Ranking variants of a minibinder against the SurA PpiC domain

The target was the PpiC domain of the chaperone SurA from Vibrio parahaemolyticus serotype O3:K6, and the binder was a helical miniprotein of 94 residues. All structures and binding outcomes here were computed, not measured.

Target sequence: TVQYKIGHIQLRFTDGQDKSEVEAQAKALVKKLNDGADFTEMAYTYSKGPKALQGGDWGWMRKEEMPTIFADQIKMQNKGSIIGPFRSGVGFHILKIED

Starting design: SYEARLYRLADSMTYEASAYLEGLDGGNINLSEDEAVEKMVKDFRRMQKRAGSLNPSFAKEFQAIIEKRFLALKKKAGPPGARVTDRFIARIRQ

Co-folded model of the target and the binder:
């Protein structure tokens, strides 16, 4: 069964902040990552997700073991790619599929 | 180990549910409370089935873990999230 090593960054909606501003931040971060910024450092610095203090590292997971919102995106992207940003009720997400 | 995989399933369910509840409380999700309960129950049953496929006893163990985690999530929830959480727990106990 195929496993994916998942990096995750979540930019969170906050009171008083326009959601389009959070989206713009997420897009800018994706551009920085595509330009070579270190994903782990960016996650540590900017993510409000549950693994932020571990550099966004969710570890090796089978698709059926990950949150549906992650699993649904992976069919759309190749290994090594930055996926996102994509929206949820908590903010915008960015994934990295390593290997 | 299969036990590690059980907890990965529980962590994924917990995160996804926490995101739905927070989104609902913040008005950032275009779902009704009824729709949120149905989606959470569907997600729970799917992951419970996967836990059971690893080890039949994990289906009940998964439910016990999820109930405990959702009770903790409820403590942080606003009124919509708390109502949805109560309904979710009642549904999975059936």
């Amino acid at each position: 069964t195929v496993q994916y090593k998942i990096g995750h960054i979540q930019l969170r909606f906050t009171d008083g902040q326009d959601k389009s501003e959070v989206e713009a931040q997420a897009k800018a971060l994706v551009k920085k990552l595509n330009d070579g910024a270190d994903f782990t450092e960016m996650a540590y610095t900017y993510s409000k997700g549950p693994k932020a203090l571990q550099g966004g590292d969710w570890g090796w997971m089978r698709k059926e073991e990950m949150p549906t919102i992650f699993a649904d995106q992976i069919k759309m992207q190749n290994k090594g790619s930055i996926i996102g940003p994509f929206r949820s009720g908590v903010g915008f997400h960015i994934l990295k599929i390593e290997d | 180990s299969y036990e590690a995989r059980l907890y990965r399933l529980a962590d994924s369910m917990t995160y996804e549910a926490s995101a739905y509840l927070e989104g609902l409380d913040g008005g950032n999700i275009n779902l009704s409370e009824d729709e949120a309960v149905e989606k959470m129950v569907k997600d729970f049953r799917r992951m419970q089935k996967r836990a059971g496929s690893l080890n039949p006893s994990f289906a009940k163990e998964f439910q016990a873990i999820i109930e405990k985690r959702f009770l903790a999530l409820k403590k942080k929830a606003g009124p919509p999230g708390a109502r949805v959480t109560d309904r979710f727990i009642a549904r999975i106990r059936q």

The starting design lay with its first helix across the target. At one end, binder R5 and R8 formed salt bridges with target E65. In the middle, binder S12 and E16 hydrogen-bonded to the target segment from E65 to T68, while binder Y15 nestled among target P50, W58, P67 and F70. At the far end, binder E22 paired with target R12, and N28, in the following loop, rested against target F13, K19 and G89. The binder's second helix brought R46 to target T68 and R50 to target E64. Each trial edited the best design so far, called the parent.

1. R8S, in the first helix, ranked about level with the parent and was not kept. The arginine had leaned on target M61 and paired with E65, but also sat near the positive charge of target R62. Serine made no lasting contact, while binder D43 and R46 gained hydrogen bonds to the target. The losses and gains may have cancelled.

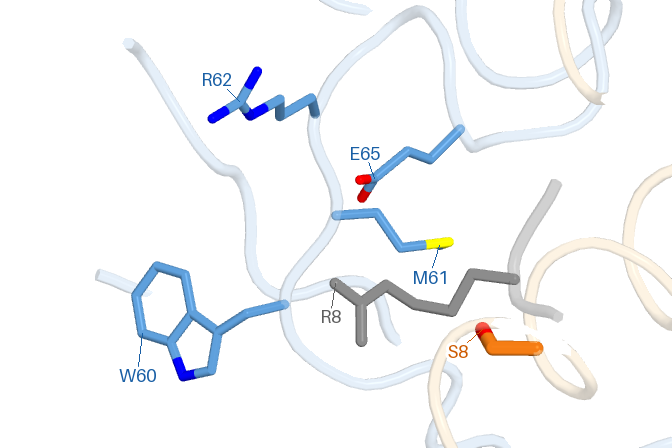
R8S beside target W60, M61, R62 and E65, with the old side chain in gray, the new one in orange and target residues in blue. In every panel, a dashed line is a polar contact in that particular model; a bond that most other predictions lack is treated as absent in the text.

2. R8K/E22F/I29N weakened predicted binding. In the first helix, K8 stayed against target M61 and traded the E65 salt bridge for a hydrogen bond to the W60 backbone. Binder F22 lost the salt bridge to target R12 and only grazed G89 and V90. Loop position 29 remained peripheral. Losing the charge pairs was a plausible cost, though no edit was isolated.

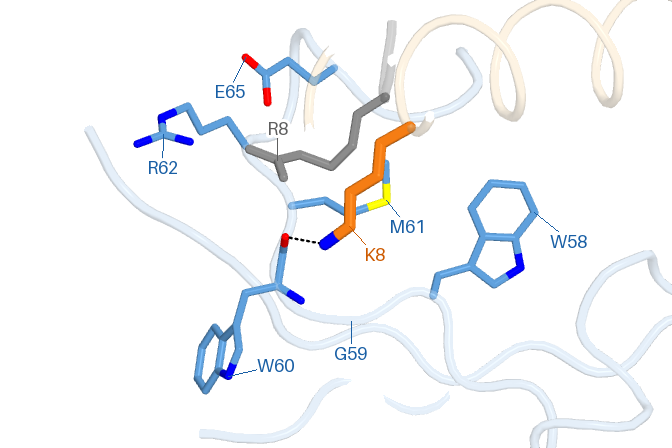
R8K with target W58, W60, M61, R62 and E65.

3. R5K, in the first helix, left the ranking essentially unchanged, so the starting design remained the parent. Lysine gave up the salt bridge to target E65 but also escaped the like charge of R62, perhaps an even exchange.

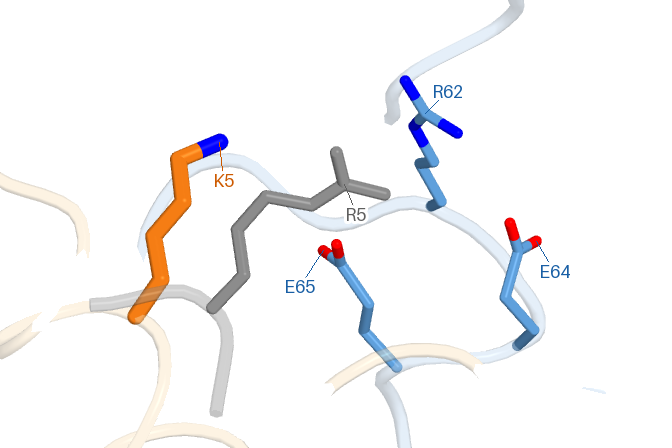
R5K near target R62, E64 and E65.

4. D43A, in the second helix, ranked far higher and became the parent. Both side chains only brushed target T68, so direct contacts did not explain the gain. Elsewhere, binder R46 gained a hydrogen bond to the target E64 backbone, binder R8 left target R62 and E65 for the W60 backbone, and binder R5 bonded to target Q3. Removing a carboxylate may have freed nearby R46 or lowered the cost of shedding water at the interface.

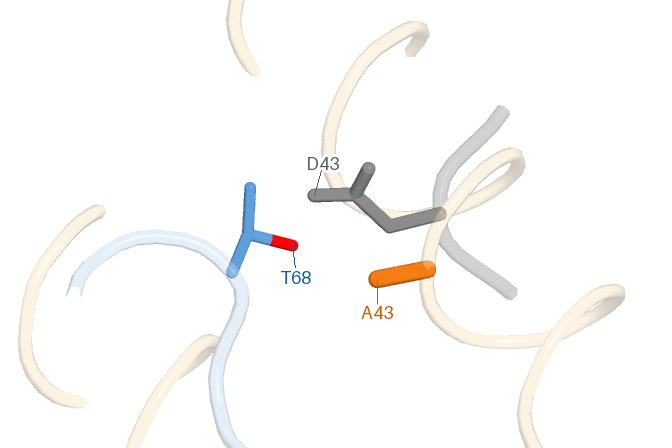
D43A beside target T68.

5. R5K, made on the new parent, produced no appreciable change in predicted binding and was set aside. The arginine had hydrogen-bonded to target Q3 while lying near R62, whereas lysine held no steady contact. That bond appeared to offer little net benefit.

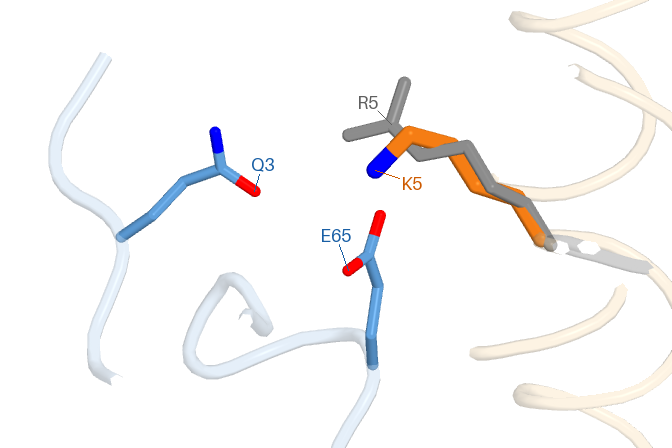
R5K with target Q3 and E65.

6. S12W/G23Y/R50H ranked far lower, and the binder could not be placed reliably on the target. In the parent's first helix, S12 had bonded to the target E65 backbone beside M66 and P67, and G23 had skimmed target G89. Binder R50, in the second helix, had paired with target E65. Large rings replacing small residues may have crowded the interface, but the lost salt bridge could also have mattered.

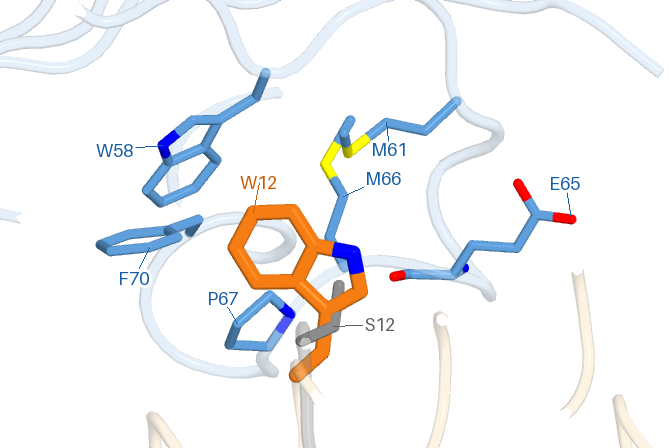
S12W among target W58, M61, E65, M66, P67 and F70.

7. With S12R/N28W/M47H, predicted binding was much weaker. Again no dependable binding geometry emerged. The edits put bulky side chains at two hydrogen-bonding sites, binder S12 against target E65 and loop residue N28 against target K19. Binder M47, in the second helix, had made only glancing contact. The blame could not be divided among them.

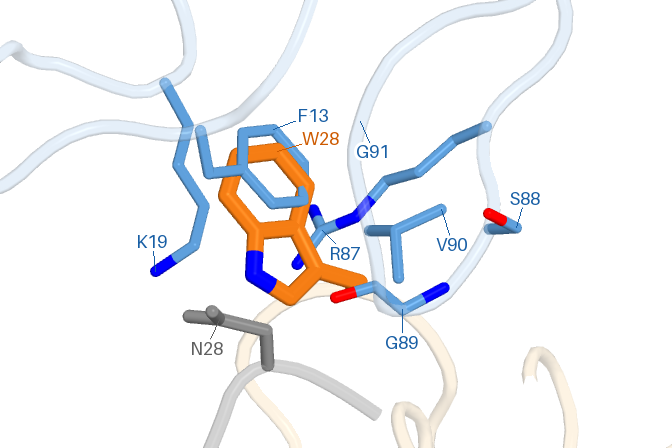
N28W, with the variant laid onto the parent's pose, near target F13, K19, R87 and G89.

8. Y15N, in the middle of the first helix, ranked far below the parent. Tyrosine had rested against target H8, P50, W58, P67 and F70 and hydrogen-bonded to Q10. With asparagine, the binder's placement became uncertain. A short polar side chain probably could neither fill this pocket of rings nor reach its hydrogen-bond partner.

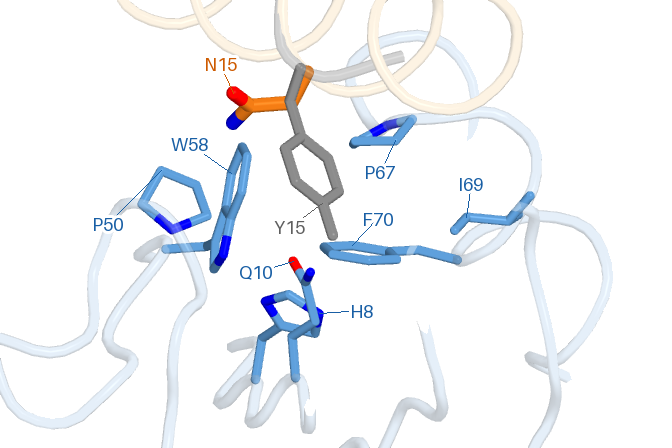
Y15N, superimposed on the parent's pose, among target H8, Q10, P50, W58, P67 and F70.

9. R46N, in the second helix, greatly weakened predicted binding. Arginine had hydrogen-bonded to target T68 and to the backbone at E64 and M66, while asparagine kept no contact. Other links also went, including a salt bridge from binder D11 to target K51. The site seemed to need arginine's reach and its ability to donate hydrogen bonds in several directions.

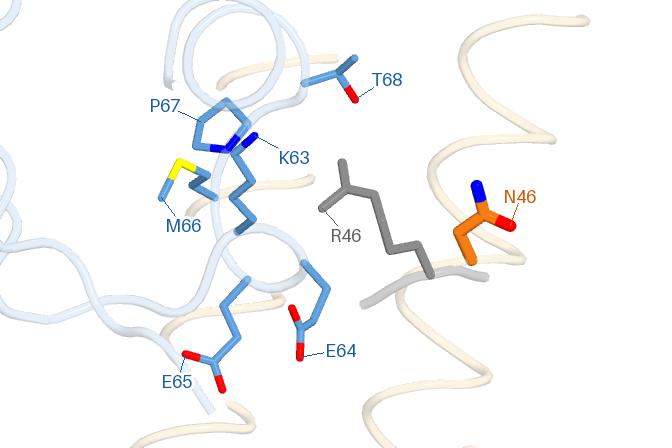
R46N facing the target segment from K63 to T68.

10. N28V, in the loop, ranked lower. Valine still lay against target F13, K19 and G89, but its side chain could not hydrogen-bond to K19. A new backbone bond to target R87 apparently did not compensate, and binder R8 also lost its hold on target W60 and M61. This suggested that asparagine's amide offered something beyond packing.

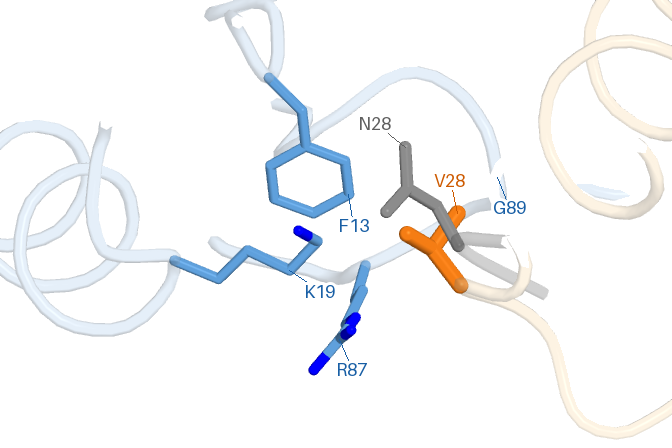
N28V with target F13, K19, R87 and G89.

11. E22Q/N28M/R50P fell far down the ranking. Binder Q22 still touched target V90 but lacked the charge to pair with R12, and binder M28 and P50 lost their predecessors' contacts entirely. Proline may also have distorted the second helix. With all these sites disturbed together, no single cause could be assigned.

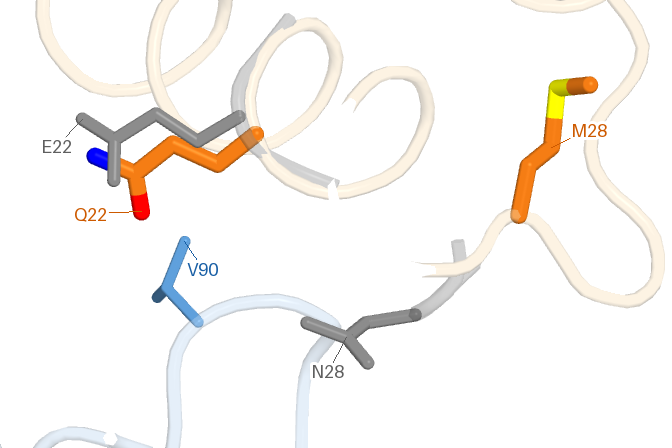
N28M and E22Q with target V90, the parent laid onto the variant's pose.

12. N28I gave much weaker predicted binding, with no trustworthy placement of the binder. Like valine, isoleucine branches close to the backbone and has no amide to offer target K19. Its extra bulk may explain why it fared worse, though there were no reliable contacts to confirm this.

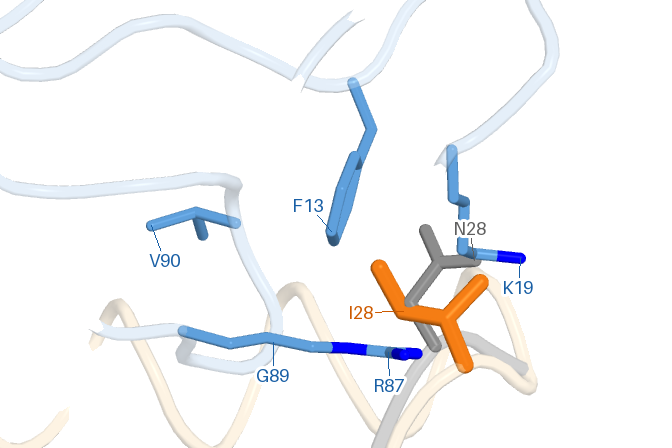
N28I, overlaid on the parent's pose, near target F13, K19, R87, G89 and V90.

13. S12I, in the first helix, ranked about the same as the parent and was not carried forward. Isoleucine lost serine's hydrogen bond to the target E65 backbone but lay against M61 and E65 as well as M66 and P67. Added nonpolar contact plausibly made up for the missing bond.

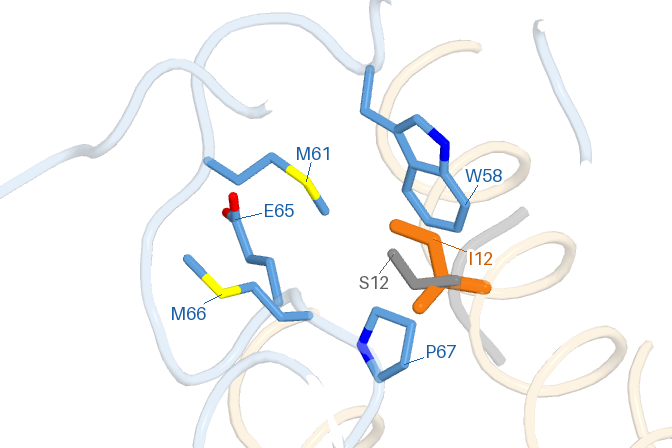
S12I among target W58, M61, E65, M66 and P67.

14. A19L, in the first helix, strengthened predicted binding and joined D43A in the parent. Alanine had touched only target V90, whereas leucine reached I69 as well. Binder R8 also gained a bond to the target W58 backbone, though some packing at binder R8 and Y15 was lost. The longer aliphatic side chain probably covered this hydrophobic patch more fully.

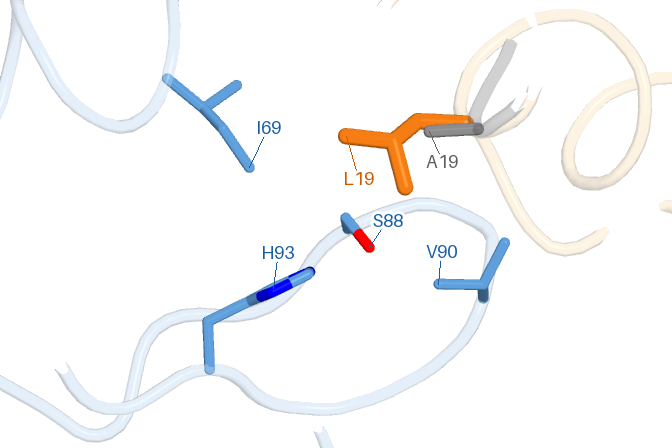
A19L with target I69, S88, V90 and H93.

15. Y20S/N28A/M47K ranked far lower. Binder S20, in the first helix, lost a faint contact with target T68, and loop residue A28 let go of target F13, K19 and G89. In the second helix, K47 bonded to the target M66 backbone, while binder R46 lost its bonds to target E64 and M66. Lysine may have displaced its neighbour, but that could not be separated from the loss at the loop.

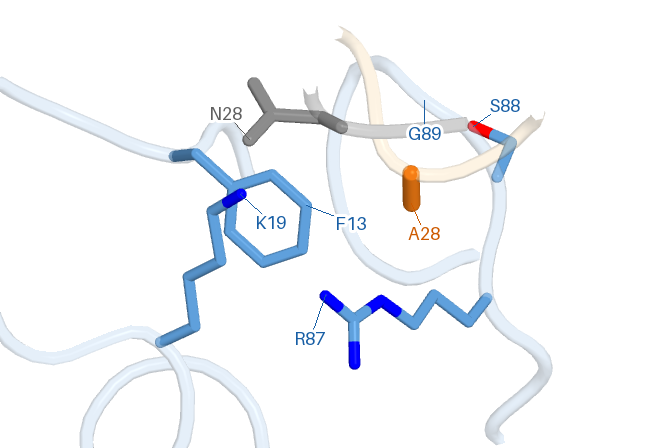
N28A near target F13, K19, R87, S88 and G89.

16. R5K, on the parent carrying A19L/D43A, left predicted binding about where it was and was not adopted. Neither arginine nor lysine engaged the target steadily here, which fitted the neutral result.

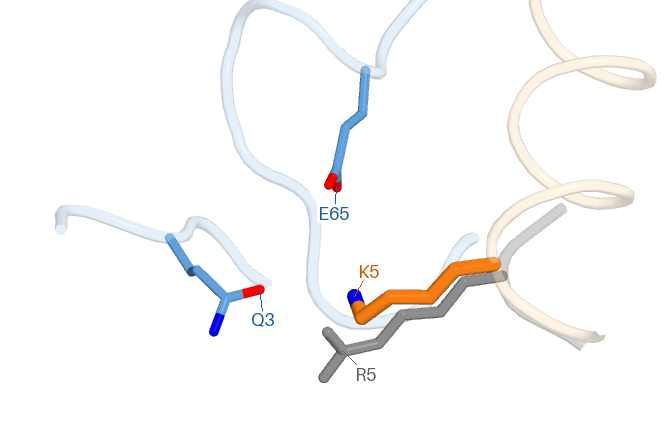
R5K alongside target Q3 and E65.

17. L19Y, in the first helix, ranked lower. Tyrosine kept the contacts with target I69 and V90 and added S88, but binder N28 no longer packed against target K19. The larger, more polar side chain may have fitted the patch less well and nudged the loop, despite touching more of the target.

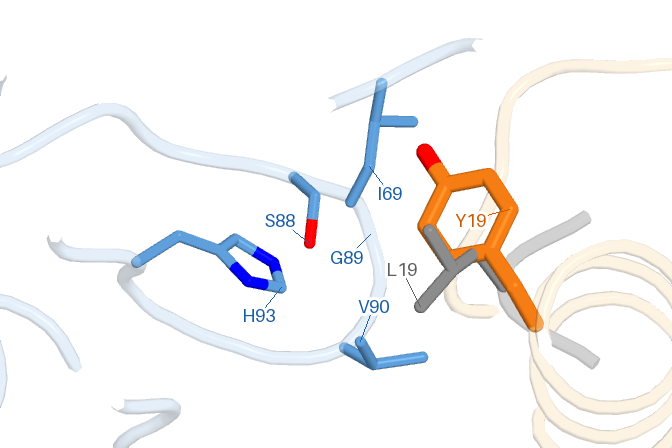
L19Y with target I69, S88, G89, V90 and H93.

18. With R5K/R8S/F70L, predicted binding was stronger, and the variant became the parent. Binder S8 gave up arginine's bonds to the target W58 and W60 backbone, while binder K5 took up a bond to W60 and formed a salt bridge with target E65. Binder position 70, in the third helix, had no steady contact before or after. R5K and R8S had each been neutral alone, so shortening residue 8 may have made room for the lysine, although an indirect effect of F70L remained possible.

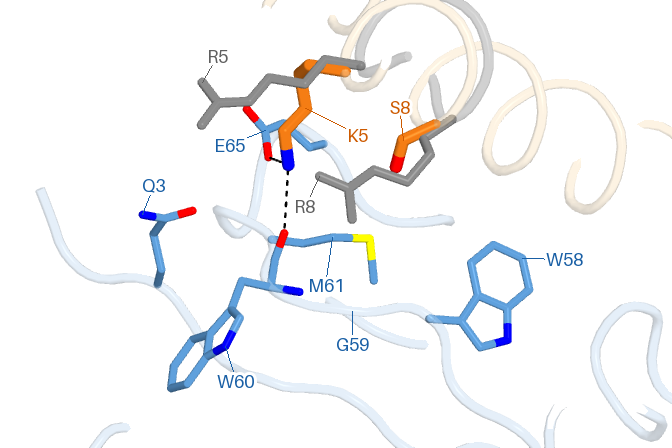
R5K and R8S near target Q3, W58, W60, M61 and E65.

19. F44Y, in the second helix, made no real difference to the ranking, and the parent stood. Neither ring held a contact with the target, so the added hydroxyl had no evident role at the interface.

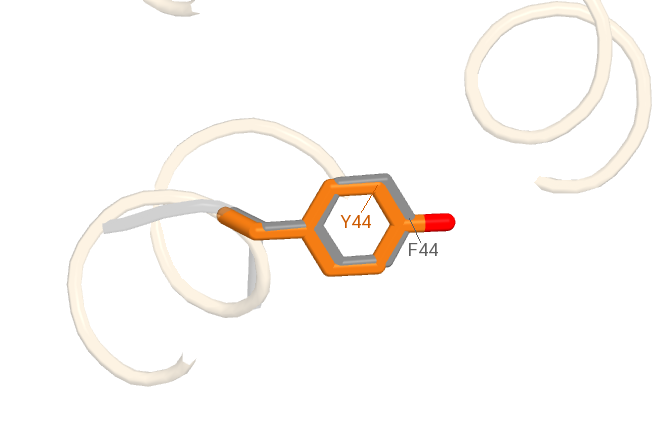
F44Y, with no target residue close enough to be drawn.

The best design overall came from trial 18 and carried R5K/R8S/A19L/D43A/F70L. It ranked far higher than the start, and its interface was predicted with confidence.

Final design: SYEAKLYSLADSMTYEASLYLEGLDGGNINLSEDEAVEKMVKAFRRMQKRAGSLNPSFAKEFQAIIEKRLLALKKKAGPPGARVTDRFIARIRQ

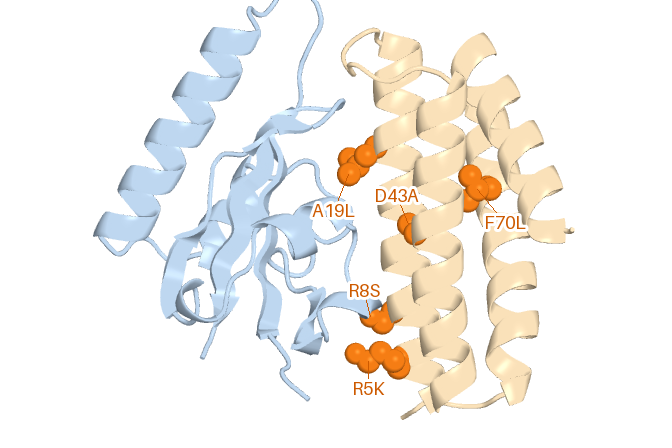
The final complex, with the target in pale blue, the binder in pale orange and side chains that differ from the start as orange spheres.

Against this target, the predictions favored three binder anchors: tyrosine at 15 in the pocket around target W58 and F70, arginine at 46 bonding along target E64 to T68, and asparagine at 28 against target F13 and K19. They preferred leucine to alanine or tyrosine at binder position 19, spanning target I69 and V90, and strongly preferred alanine to aspartate at binder position 43. Binder position 12 accepted serine or isoleucine.

Around that core, the best model paired binder D11 with target K51, binder E22 with target R12, and binder K5 and R50 with target E65, while binder E16 hydrogen-bonded to target T68. Lysine at binder position 5 was favored only together with R8S and F70L. The predictions argued most clearly against shortening binder Y15 or R46 to asparagine, or putting a branched hydrophobic residue at 28. Tryptophan or arginine at 12 and loss of charge at 22 or 50 also looked worth avoiding, though that evidence came only from combined edits.